This document concerns thioredoxin from *Ditylenchus dipsaci* and a small protein designed to bind it.

Target sequence: MVVLEPKDTDEFEKILKNASKSKQMVVVDFFATWCGPCRMMGPKFHKMAEQYAEMIFVKLDVEEHEELVGEYDVKVMPTFVFIKNNDQVEMIEGNNEADLRAALEKHHK

Starting binder sequence: DEADEEVFKLSREDYDVVEAFAKKNGLKFVVERVSKLGNIFVTVRSRKLRRFTRRHLRLMRRLRRLLRRRR

Structures and outcomes alike are computed: a structure prediction model supplies the effects described here, and real binding may differ.

### Phe41→Ala

Q: Phe41, on the binder's third strand, lies against the target's Trp34, Val62 and Met77. Does the Phe41→Ala variant show enhanced predicted affinity over the running best, here the starting design?

A: No, it is predicted to be diminished, and the starting design stays the running best. The model finds no reliable placement for the variant, so new contacts cannot be read. Alanine is probably too small to fill the space phenylalanine occupies among these hydrophobic residues.

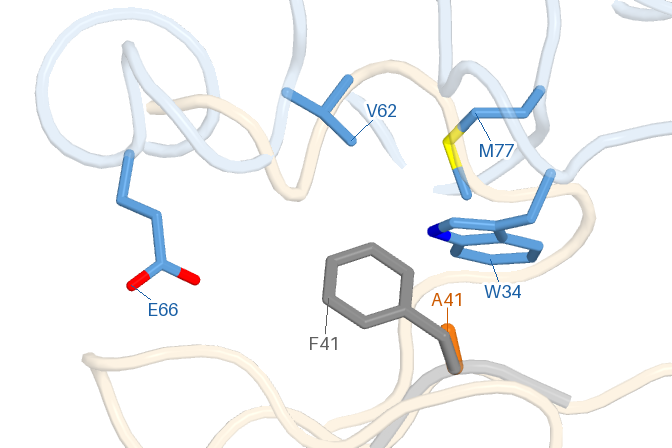
Close-up of Phe41→Ala laid onto the earlier design's pose, with the old side chain gray, the new one orange, and the target's Trp34, Val62, Glu66 and Met77 blue. Dashes in these pictures mark polar contacts in a single prediction; some don't hold up in repeat predictions, and the text doesn't count them.

### Ser35→Tyr with Arg71→Gln

Q: Ser35, on the binder's second strand, hydrogen-bonds to the target's Glu66. Arg71, at the chain's end, rests on the target's Lys75. Judge the variant carrying Ser35→Tyr and Arg71→Gln: does predicted binding to the target drop?

A: Yes, it is predicted to drop, and the running best is unchanged. Again the pose is too uncertain to show what replaces the old contacts. Tyrosine is much bulkier than serine and may crowd the spot beside Glu66, but the two mutations are not separated.

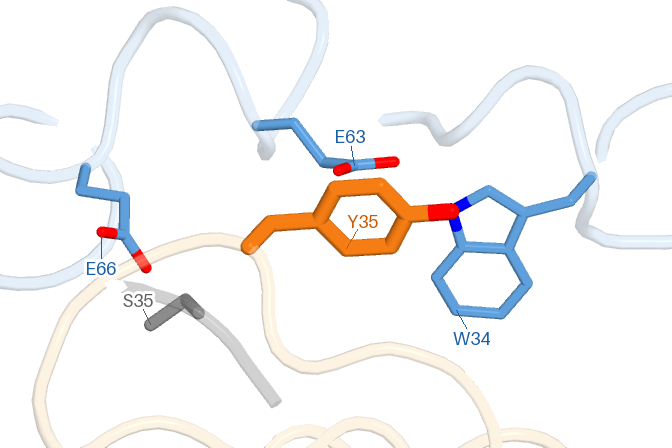
Close-up of Ser35→Tyr laid onto the earlier design's pose, with the target's Trp34, Glu63 and Glu66 drawn.

### Val7→Tyr with Asp14→Glu and Glu32→Trp

Q: Val7, on the binder's first strand, touches the target's Trp34, Cys35, Pro37 and Met77, and pairs backbone to backbone with Met77. Asp14, on the first helix, only grazes the target's Lys75, while Glu32, on the second strand, lies against Trp34. May I ask whether the variant with Val7→Tyr, Asp14→Glu and Glu32→Trp is predicted to bind less or more avidly than the running best?

A: About equally avidly, by prediction, so the mutations are not carried forward. Tyr7 and Trp32 keep their predecessors' contacts, and Glu14 forms a salt bridge with Lys75. Elsewhere, the binder's Glu5 loses Pro37, Lys9 loses its hydrogen bond to Val74's backbone, and Arg71 leaves Lys75. Gains and losses may roughly cancel.

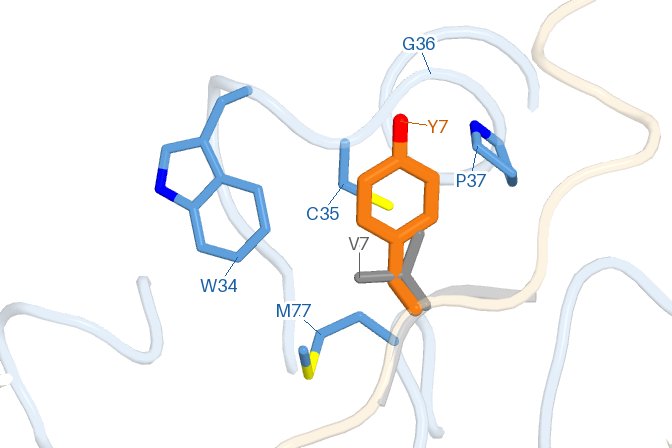
Close-up of Val7→Tyr, with the target's Trp34, Cys35, Gly36, Pro37 and Met77 drawn.

### Glu6→Gln

Q: Glu6, on the binder's first strand, makes only marginal contact with the target's Val76 and Gly94. Is predicted binding worse or better with Glu6→Gln?

A: Better, by prediction, and this variant becomes the running best. Gln6 still makes only marginal contact with Val76, and Arg71 no longer rests on Lys75. The mutation removes a negative charge, but the contacts do not explain the gain.

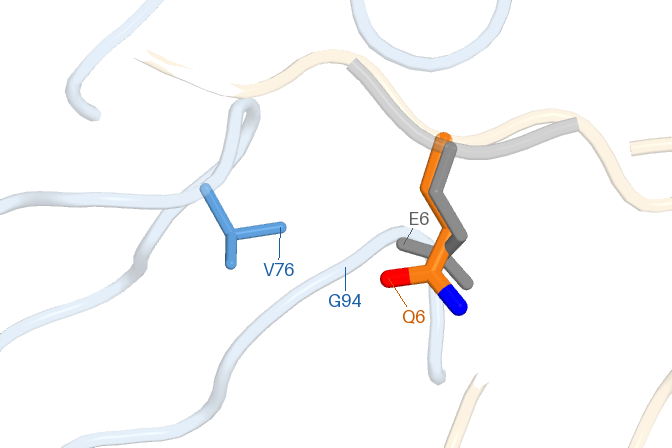
Close-up of Glu6→Gln, with the target's Val76 and Gly94 drawn.

### Val7→Leu with Phe41→Leu and Arg68→Lys

Q: Val7 and Phe41 both sit against the target's Trp34 and Met77. Arg68, on the binder's second helix, forms salt bridges with the target's Asp73 and Glu93, hydrogen-bonds to Asp73's backbone and rests on Lys75. Does the variant with Val7→Leu, Phe41→Leu and Arg68→Lys show enhanced predicted affinity over the running best?

A: No, it is predicted to be greatly diminished, and the running best stays. No dependable pose emerges. All three mutations preserve the broad character of the side chain, hydrophobic or positive, so size and shape may matter here too. Which change does the damage is unknown.

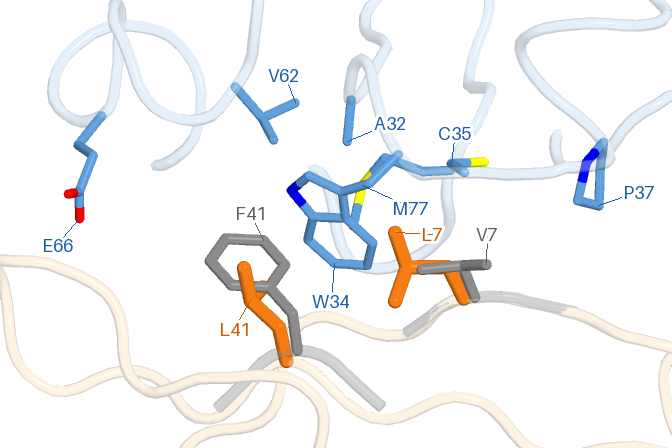
Close-up of Val7→Leu and Phe41→Leu, with the target's Ala32, Trp34, Cys35, Pro37, Val62, Glu66 and Met77 drawn.

### Glu5→Gln with Val7→Glu and Glu32→Leu

Q: Glu5, on the binder's first strand, touches the target's Pro37. Val7 sits in its hydrophobic surroundings, and Glu32 lies against Trp34. Judge the variant with Glu5→Gln, Val7→Glu and Glu32→Leu: does predicted binding drop?

A: Yes, it is predicted to drop sharply, and nothing is carried forward. The new contacts cannot be read with confidence. A charged glutamate at position 7 is a plausible culprit, since its neighbors there are largely hydrophobic, but the variant does not isolate it.

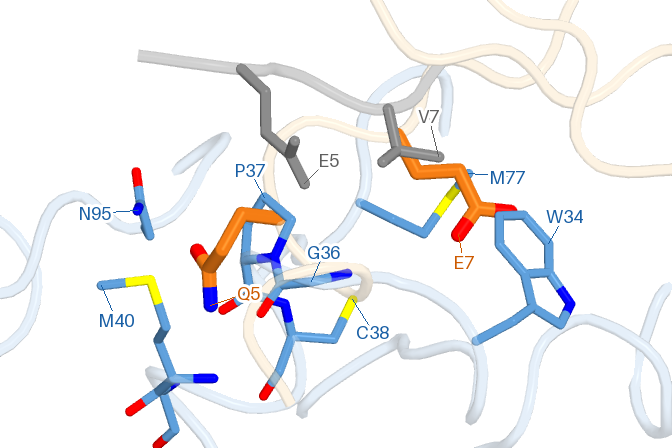
Close-up of Val7→Glu and Glu5→Gln laid onto the earlier design's pose, with the target's Trp34, Gly36, Pro37, Cys38, Met40, Met41, Met77 and Asn95 drawn.

### Phe8→Ile with Ser35→Arg and Arg64→Glu

Q: Phe8, on the binder's first strand, touches the target's Val76. Ser35 hydrogen-bonds to Glu66, and Arg64, on the second helix, lies against Val76 and Glu93. May I ask whether the variant with Phe8→Ile, Ser35→Arg and Arg64→Glu is predicted to bind less or more avidly than the running best?

A: Far less avidly, by prediction, and the running best holds. No trustworthy pose is available. Glu64 would bring a negative charge towards the target's Glu93, so repulsion may contribute, though the other two mutations could matter as much.

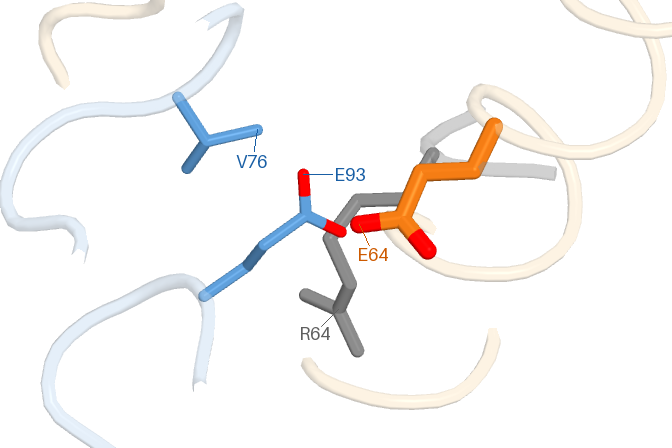
Close-up of Arg64→Glu laid onto the earlier design's pose, with the target's Val76 and Glu93 drawn.

### Glu5→Gln with Lys9→Tyr and Leu37→Lys

Q: Glu5 touches the target's Pro37. Lys9, on the binder's first strand, touches Val69 and Lys75, pairs with Lys75 through its backbone and hydrogen-bonds to Val74's backbone. Leu37, in a loop, rests on Glu66. Is predicted binding worse or better with Glu5→Gln, Lys9→Tyr and Leu37→Lys?

A: Far better, by prediction, and all three mutations enter the running best. Gln5 keeps Pro37. Tyr9 gives up the Val74 bond but now reaches Glu66, Val69, Lys75 and Met77, with a hydrogen bond to Glu66. Lys37 stays on Glu66 and adds a backbone hydrogen bond, as does the binder's Lys36; Asp14 gains a salt bridge with Lys75. Tyrosine's broad, partly polar ring and lysine's positive charge plausibly suit this patch, but the credit cannot be divided.

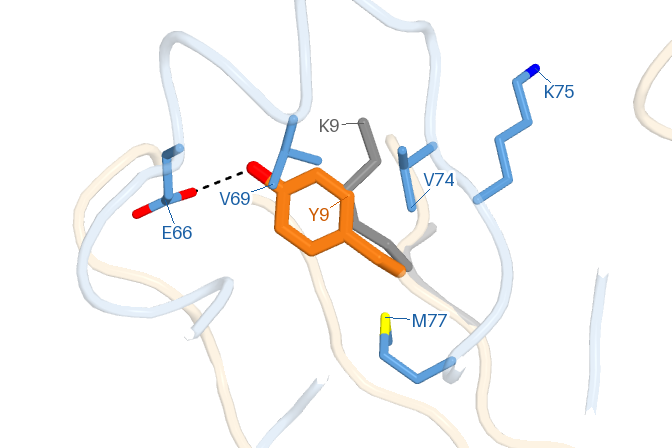
Close-up of Lys9→Tyr, with the target's Glu66, Val69, Val74, Lys75 and Met77 drawn.

### Gln6→Glu with His56→Phe

Q: Gln6 now rests on the target's Val76, while His56, on the binder's second helix, has no steady target contact. Does the variant with Gln6→Glu and His56→Phe show enhanced predicted affinity over the running best?

A: Yes, it is predicted to be enhanced, and both mutations are carried forward, restoring the original Glu6. Glu6 keeps Val76 and Phe56 still touches nothing on the target, so the contacts leave the gain unexplained. Position 6 evidently cannot be judged apart from its surroundings.

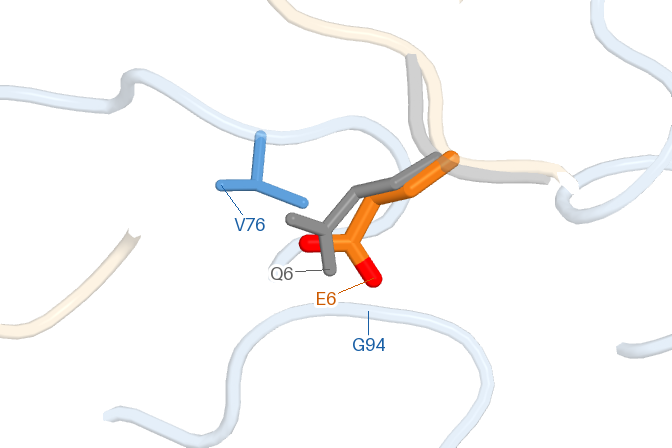
Close-up of Gln6→Glu, with the target's Val76 and Gly94 drawn.

### Ser35→Arg with Lys37→Tyr

Q: Ser35 hydrogen-bonds to the target's Glu66, and Lys37 rests on the same residue while its backbone hydrogen-bonds to it. Judge the variant with Ser35→Arg and Lys37→Tyr: does predicted binding drop?

A: Yes, it is predicted to drop sharply, so the running best stays. Arg35 gains salt bridges with Glu63 and Glu66, but Tyr37 has no steady contact, Tyr9 no longer rests on Glu66, and Lys36 loses its backbone bond there. The new charge pairs apparently do not make up for the disrupted patch.

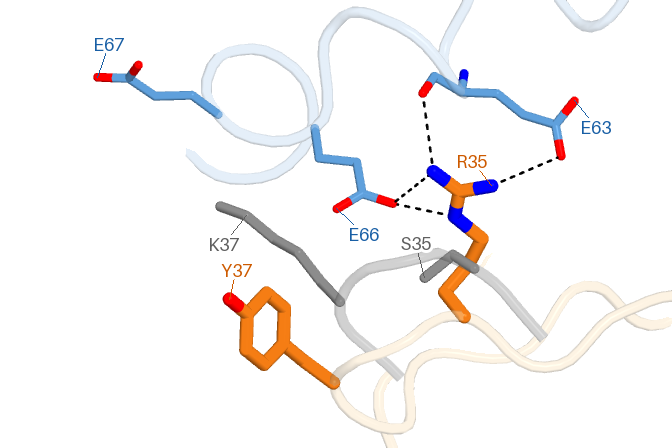
Close-up of Ser35→Arg and Lys37→Tyr, with the target's Glu63, Glu66 and Glu67 drawn.

### Glu2→Tyr with Lys24→Glu and Arg68→Gln

Q: Glu2, near the start of the binder, and Lys24, on its first helix, lack steady target contacts. Arg68 has its salt bridges with Asp73 and Glu93. May I ask whether the variant with Glu2→Tyr, Lys24→Glu and Arg68→Gln is predicted to bind less or more avidly than the running best?

A: About equally avidly, by prediction, and the running best is kept. Tyr2 reaches the target's Gly36, Pro37 and Met40; Glu24 touches nothing. Gln68 keeps only a hydrogen bond to Glu93, while the binder's Arg64 forms a salt bridge with Glu93. That replacement charge pair may soften the loss at position 68.

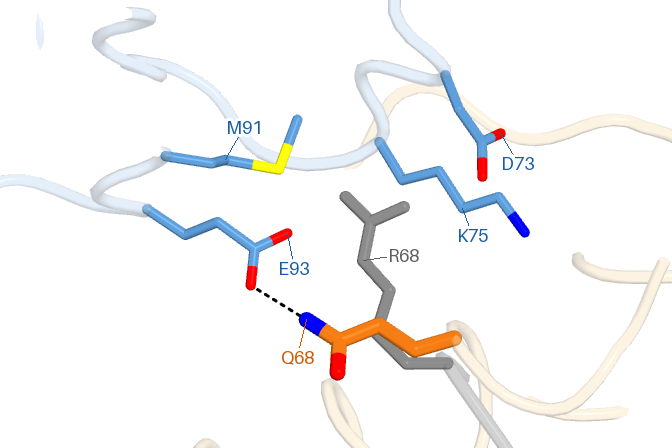
Close-up of Arg68→Gln, with the target's Asp73, Lys75, Met91 and Glu93 drawn.

### Glu6→Gln with Arg33→Ile

Q: Glu6 rests on the target's Val76. Arg33, on the binder's second strand, lies against Trp34 and forms a salt bridge with Glu63. Is predicted binding worse or better with Glu6→Gln and Arg33→Ile?

A: Far worse, by prediction, and neither mutation is kept. The pose is unreliable. Isoleucine has no charge to pair with Glu63, which may explain much of the loss, but Glu6→Gln is not tested alone in this background.

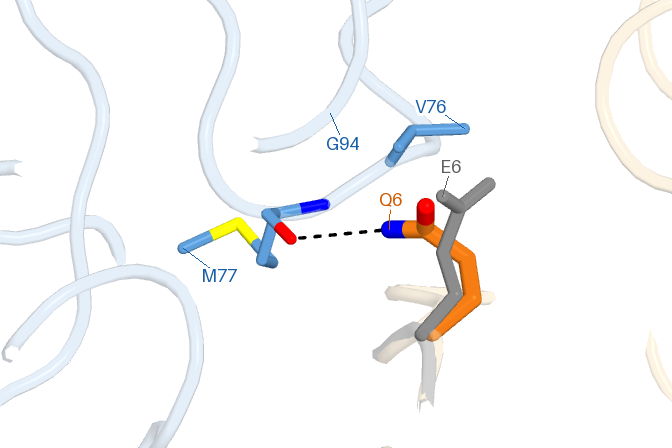
Close-up of Glu6→Gln, with the target's Val76, Met77 and Gly94 drawn.

### Glu2→Tyr

Q: Glu2 has no steady target contact in the running best. Does the Glu2→Tyr variant, now on its own, show enhanced predicted affinity?

A: No, it is predicted to be comparable, and the mutation is not adopted. Tyr2 touches Gly36, Pro37 and Met40, and the binder's Arg68 also reaches Met91. Added contact at this end of the chain seems to bring little predicted benefit.

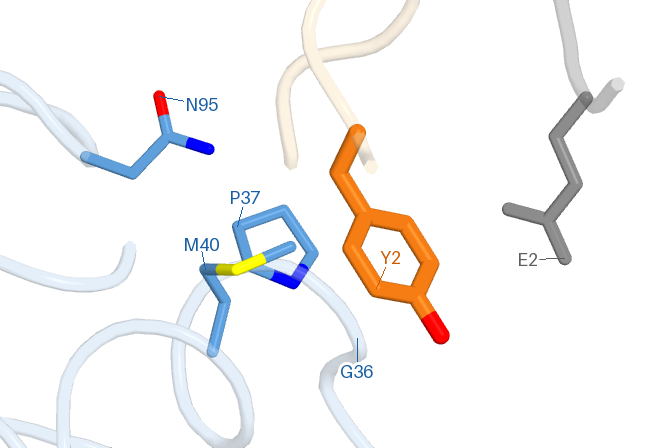
Close-up of Glu2→Tyr with the old binder laid onto the new pose, and the target's Gly36, Pro37, Met40 and Asn95 drawn.

### Arg12→Lys

Q: Arg12, on the binder's first helix, has no steady target contact. Judge the Arg12→Lys variant: does predicted binding drop?

A: No, it is predicted to hold steady, and the running best remains. Lys12 also touches nothing on the target. The positive charge is kept away from the interface, so a small effect is unsurprising.

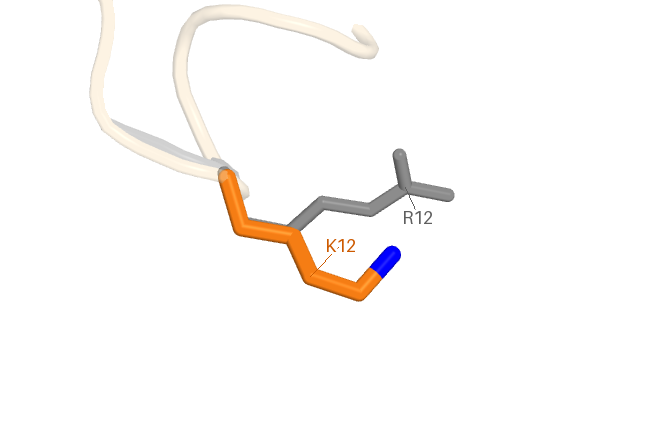
Close-up of Arg12→Lys, where no target residue is close enough to be drawn.

### Tyr9→Glu with Ser35→Asn and Leu67→Val

Q: Tyr9 spans Glu66, Val69, Lys75 and Met77 on the target, and Ser35 hydrogen-bonds to Glu66. Leu67, on the binder's second helix, makes slight contact with Lys75. May I ask whether the variant with Tyr9→Glu, Ser35→Asn and Leu67→Val is predicted to bind less or more avidly than the running best?

A: Far less avidly, by prediction, and the running best stays. No pose is firm enough to interpret. Glu9 would put a negative charge near the target's Glu66, a likely mismatch, but the three mutations are not separated.

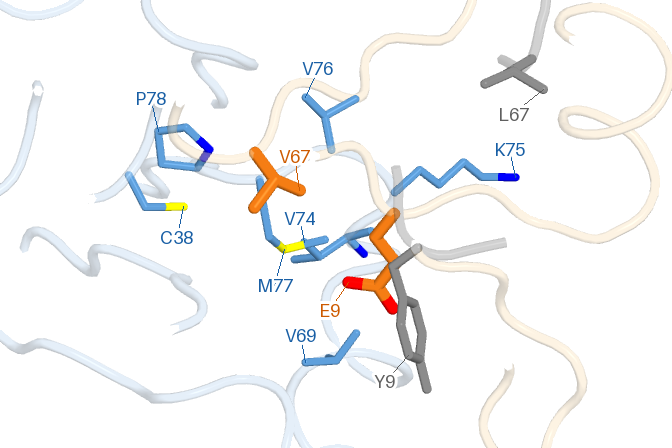
Close-up of Tyr9→Glu and Leu67→Val laid onto the earlier design's pose, with the target's Cys38, Val69, Val74, Lys75, Val76, Met77 and Pro78 drawn.

### Gln5→Trp with Tyr9→Ala and Arg64→Asn

Q: Gln5 touches the target's Pro37, Tyr9 has its broad contact, and Arg64 lies against Val76 and Glu93. Is predicted binding worse or better with Gln5→Trp, Tyr9→Ala and Arg64→Asn?

A: Far worse, by prediction, and nothing is carried forward. The variant's placement is uncertain. Alanine at position 9 is too small to reproduce tyrosine's reach, which may weigh heavily, though the other two mutations may also contribute.

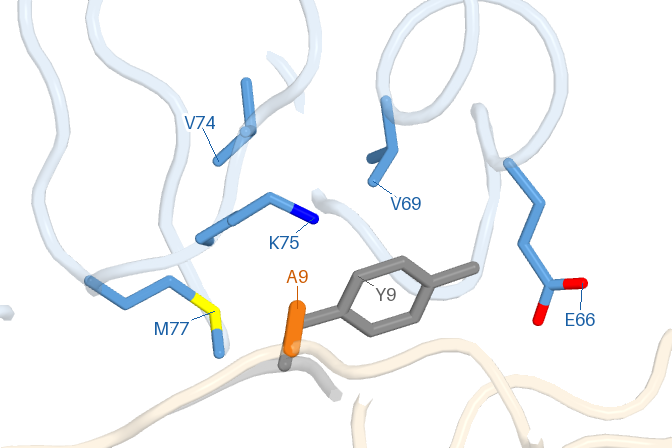
Close-up of Tyr9→Ala, with the target's Glu66, Val69, Val74, Lys75 and Met77 drawn.

### Gln5→Lys with Glu32→Trp

Q: Gln5 touches the target's Pro37, and Glu32 lies against Trp34. Does the variant with Gln5→Lys and Glu32→Trp show enhanced predicted affinity over the running best?

A: No, it is predicted to be greatly diminished, and the running best stays. Trp32 keeps Trp34, but Lys5 only grazes Pro37, and the binder's Val7 loses Pro37 too. Weaker contact around Pro37 may be part of the cause; the pair does not show which mutation is responsible.

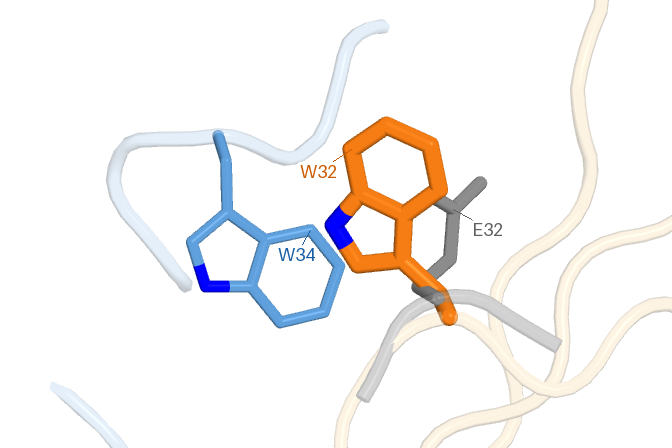
Close-up of Glu32→Trp, with the target's Trp34 drawn.

### Val7→Tyr

Q: Val7 touches Trp34, Cys35, Pro37 and Met77 on the target. Judge the Val7→Tyr variant, this time without companions: does predicted binding drop?

A: Yes, it is predicted to drop sharply, and Val7 stays. Tyr7 keeps Pro37 and the backbone pairing with Met77, but its contacts with Trp34 and Cys35 are gone. Gln5 loses Pro37, and Tyr9 and Lys36 lose contacts with Glu66. Tyrosine's bulk may disturb the closer fit of this background; the earlier, tolerated Val7→Tyr came in a different one, with other mutations.

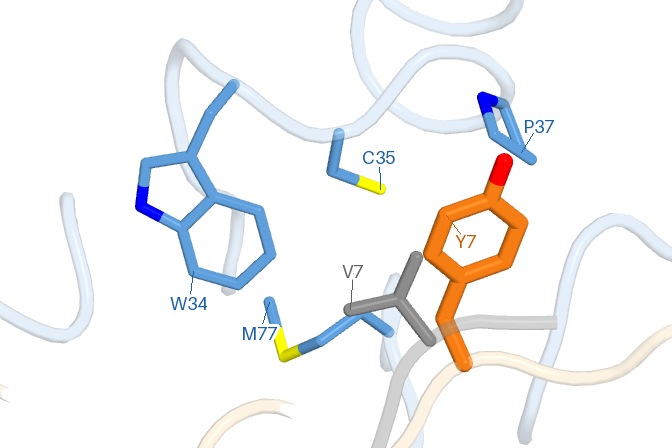
Close-up of Val7→Tyr, with the target's Trp34, Cys35, Pro37 and Met77 drawn.

### Leu67→Trp

Q: Leu67, on the binder's second helix, makes slight contact with the target's Lys75. May I ask whether the Leu67→Trp variant is predicted to bind less or more avidly than the running best?

A: Far less avidly, by prediction, and Leu67 is retained. Trp67 has no steady target contact. The binder's Arg50, Leu57 and Arg61 gain contacts with Asn95, Val76 and Glu93, while Glu6 loses Val76, Arg64 loses Glu93 and Lys36 loses its bond to Glu66. Tryptophan's size may shift how the binder sits.

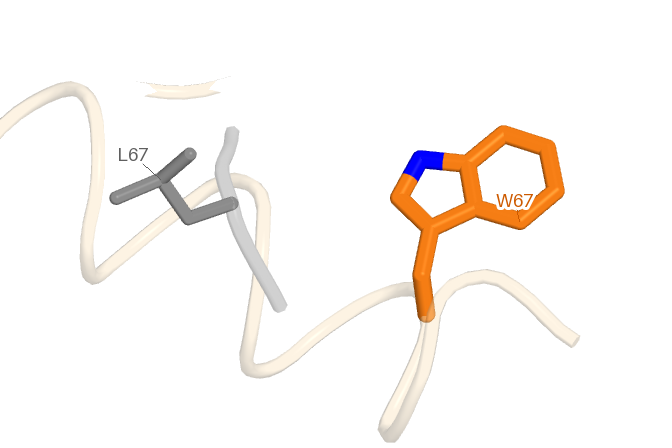
Close-up of Leu67→Trp with the old binder laid onto the new pose, where no target residue is close enough to be drawn.

### The overall best

The best design overall is the one carrying Glu5→Gln, Lys9→Tyr, Leu37→Lys and His56→Phe relative to the start, with Glu6 back in place. It is predicted to bind far better than the starting design.

Final binder sequence: DEADQEVFYLSREDYDVVEAFAKKNGLKFVVERVSKKGNIFVTVRSRKLRRFTRRFLRLMRRLRRLLRRRR

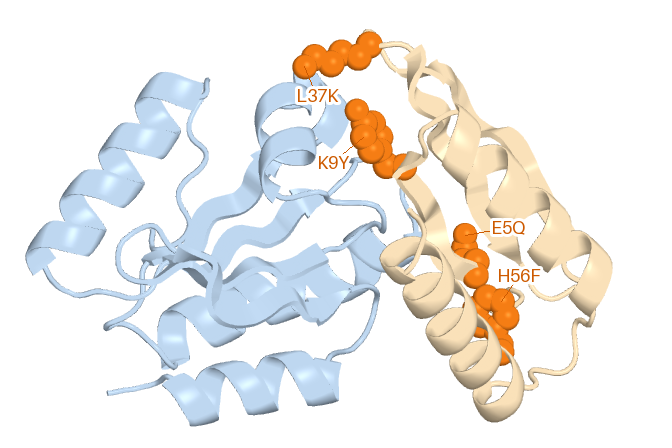
The whole final complex, with the target pale blue, the binder pale orange, and the side chains that differ from the start shown as orange spheres.

### What this target wants from a binder

The predictions favor a compact hydrophobic core against the target's Trp34, Val62 and Met77. Position 41 wants phenylalanine: alanine alone is predicted to be worse, and leucine appears only in a failing combination. Position 7 favors valine in the final background, where tyrosine alone is strongly disfavored; leucine and glutamate also fare badly, but only alongside other mutations.

Around Glu66, the favored set is Tyr9, Ser35 and Lys37. Tyr9 and Lys37 arrive together in a large predicted gain, so their shares are unknown. Every replacement of Ser35 sits in a losing combination, which makes keeping a small polar residue there prudent rather than proven.

Near the target's acidic residues, positive side chains look useful: Arg33 by Glu63, Arg64 by Glu93, and Arg68 by Asp73 and Glu93. None is tested alone, and Arg68→Gln is tolerated in one combination, so Arg68 is not clearly essential. At position 5, glutamine is part of the best design, while lysine and tryptophan occur only in losing combinations.

The predictions advise against bulk at position 67, where tryptophan alone is costly, and suggest caution about placing negative charge near Glu66 or Glu93. They promise little from Glu2→Tyr or Arg12→Lys. Position 6 depends on its background, and a mutation there is best retested whenever its neighbors change.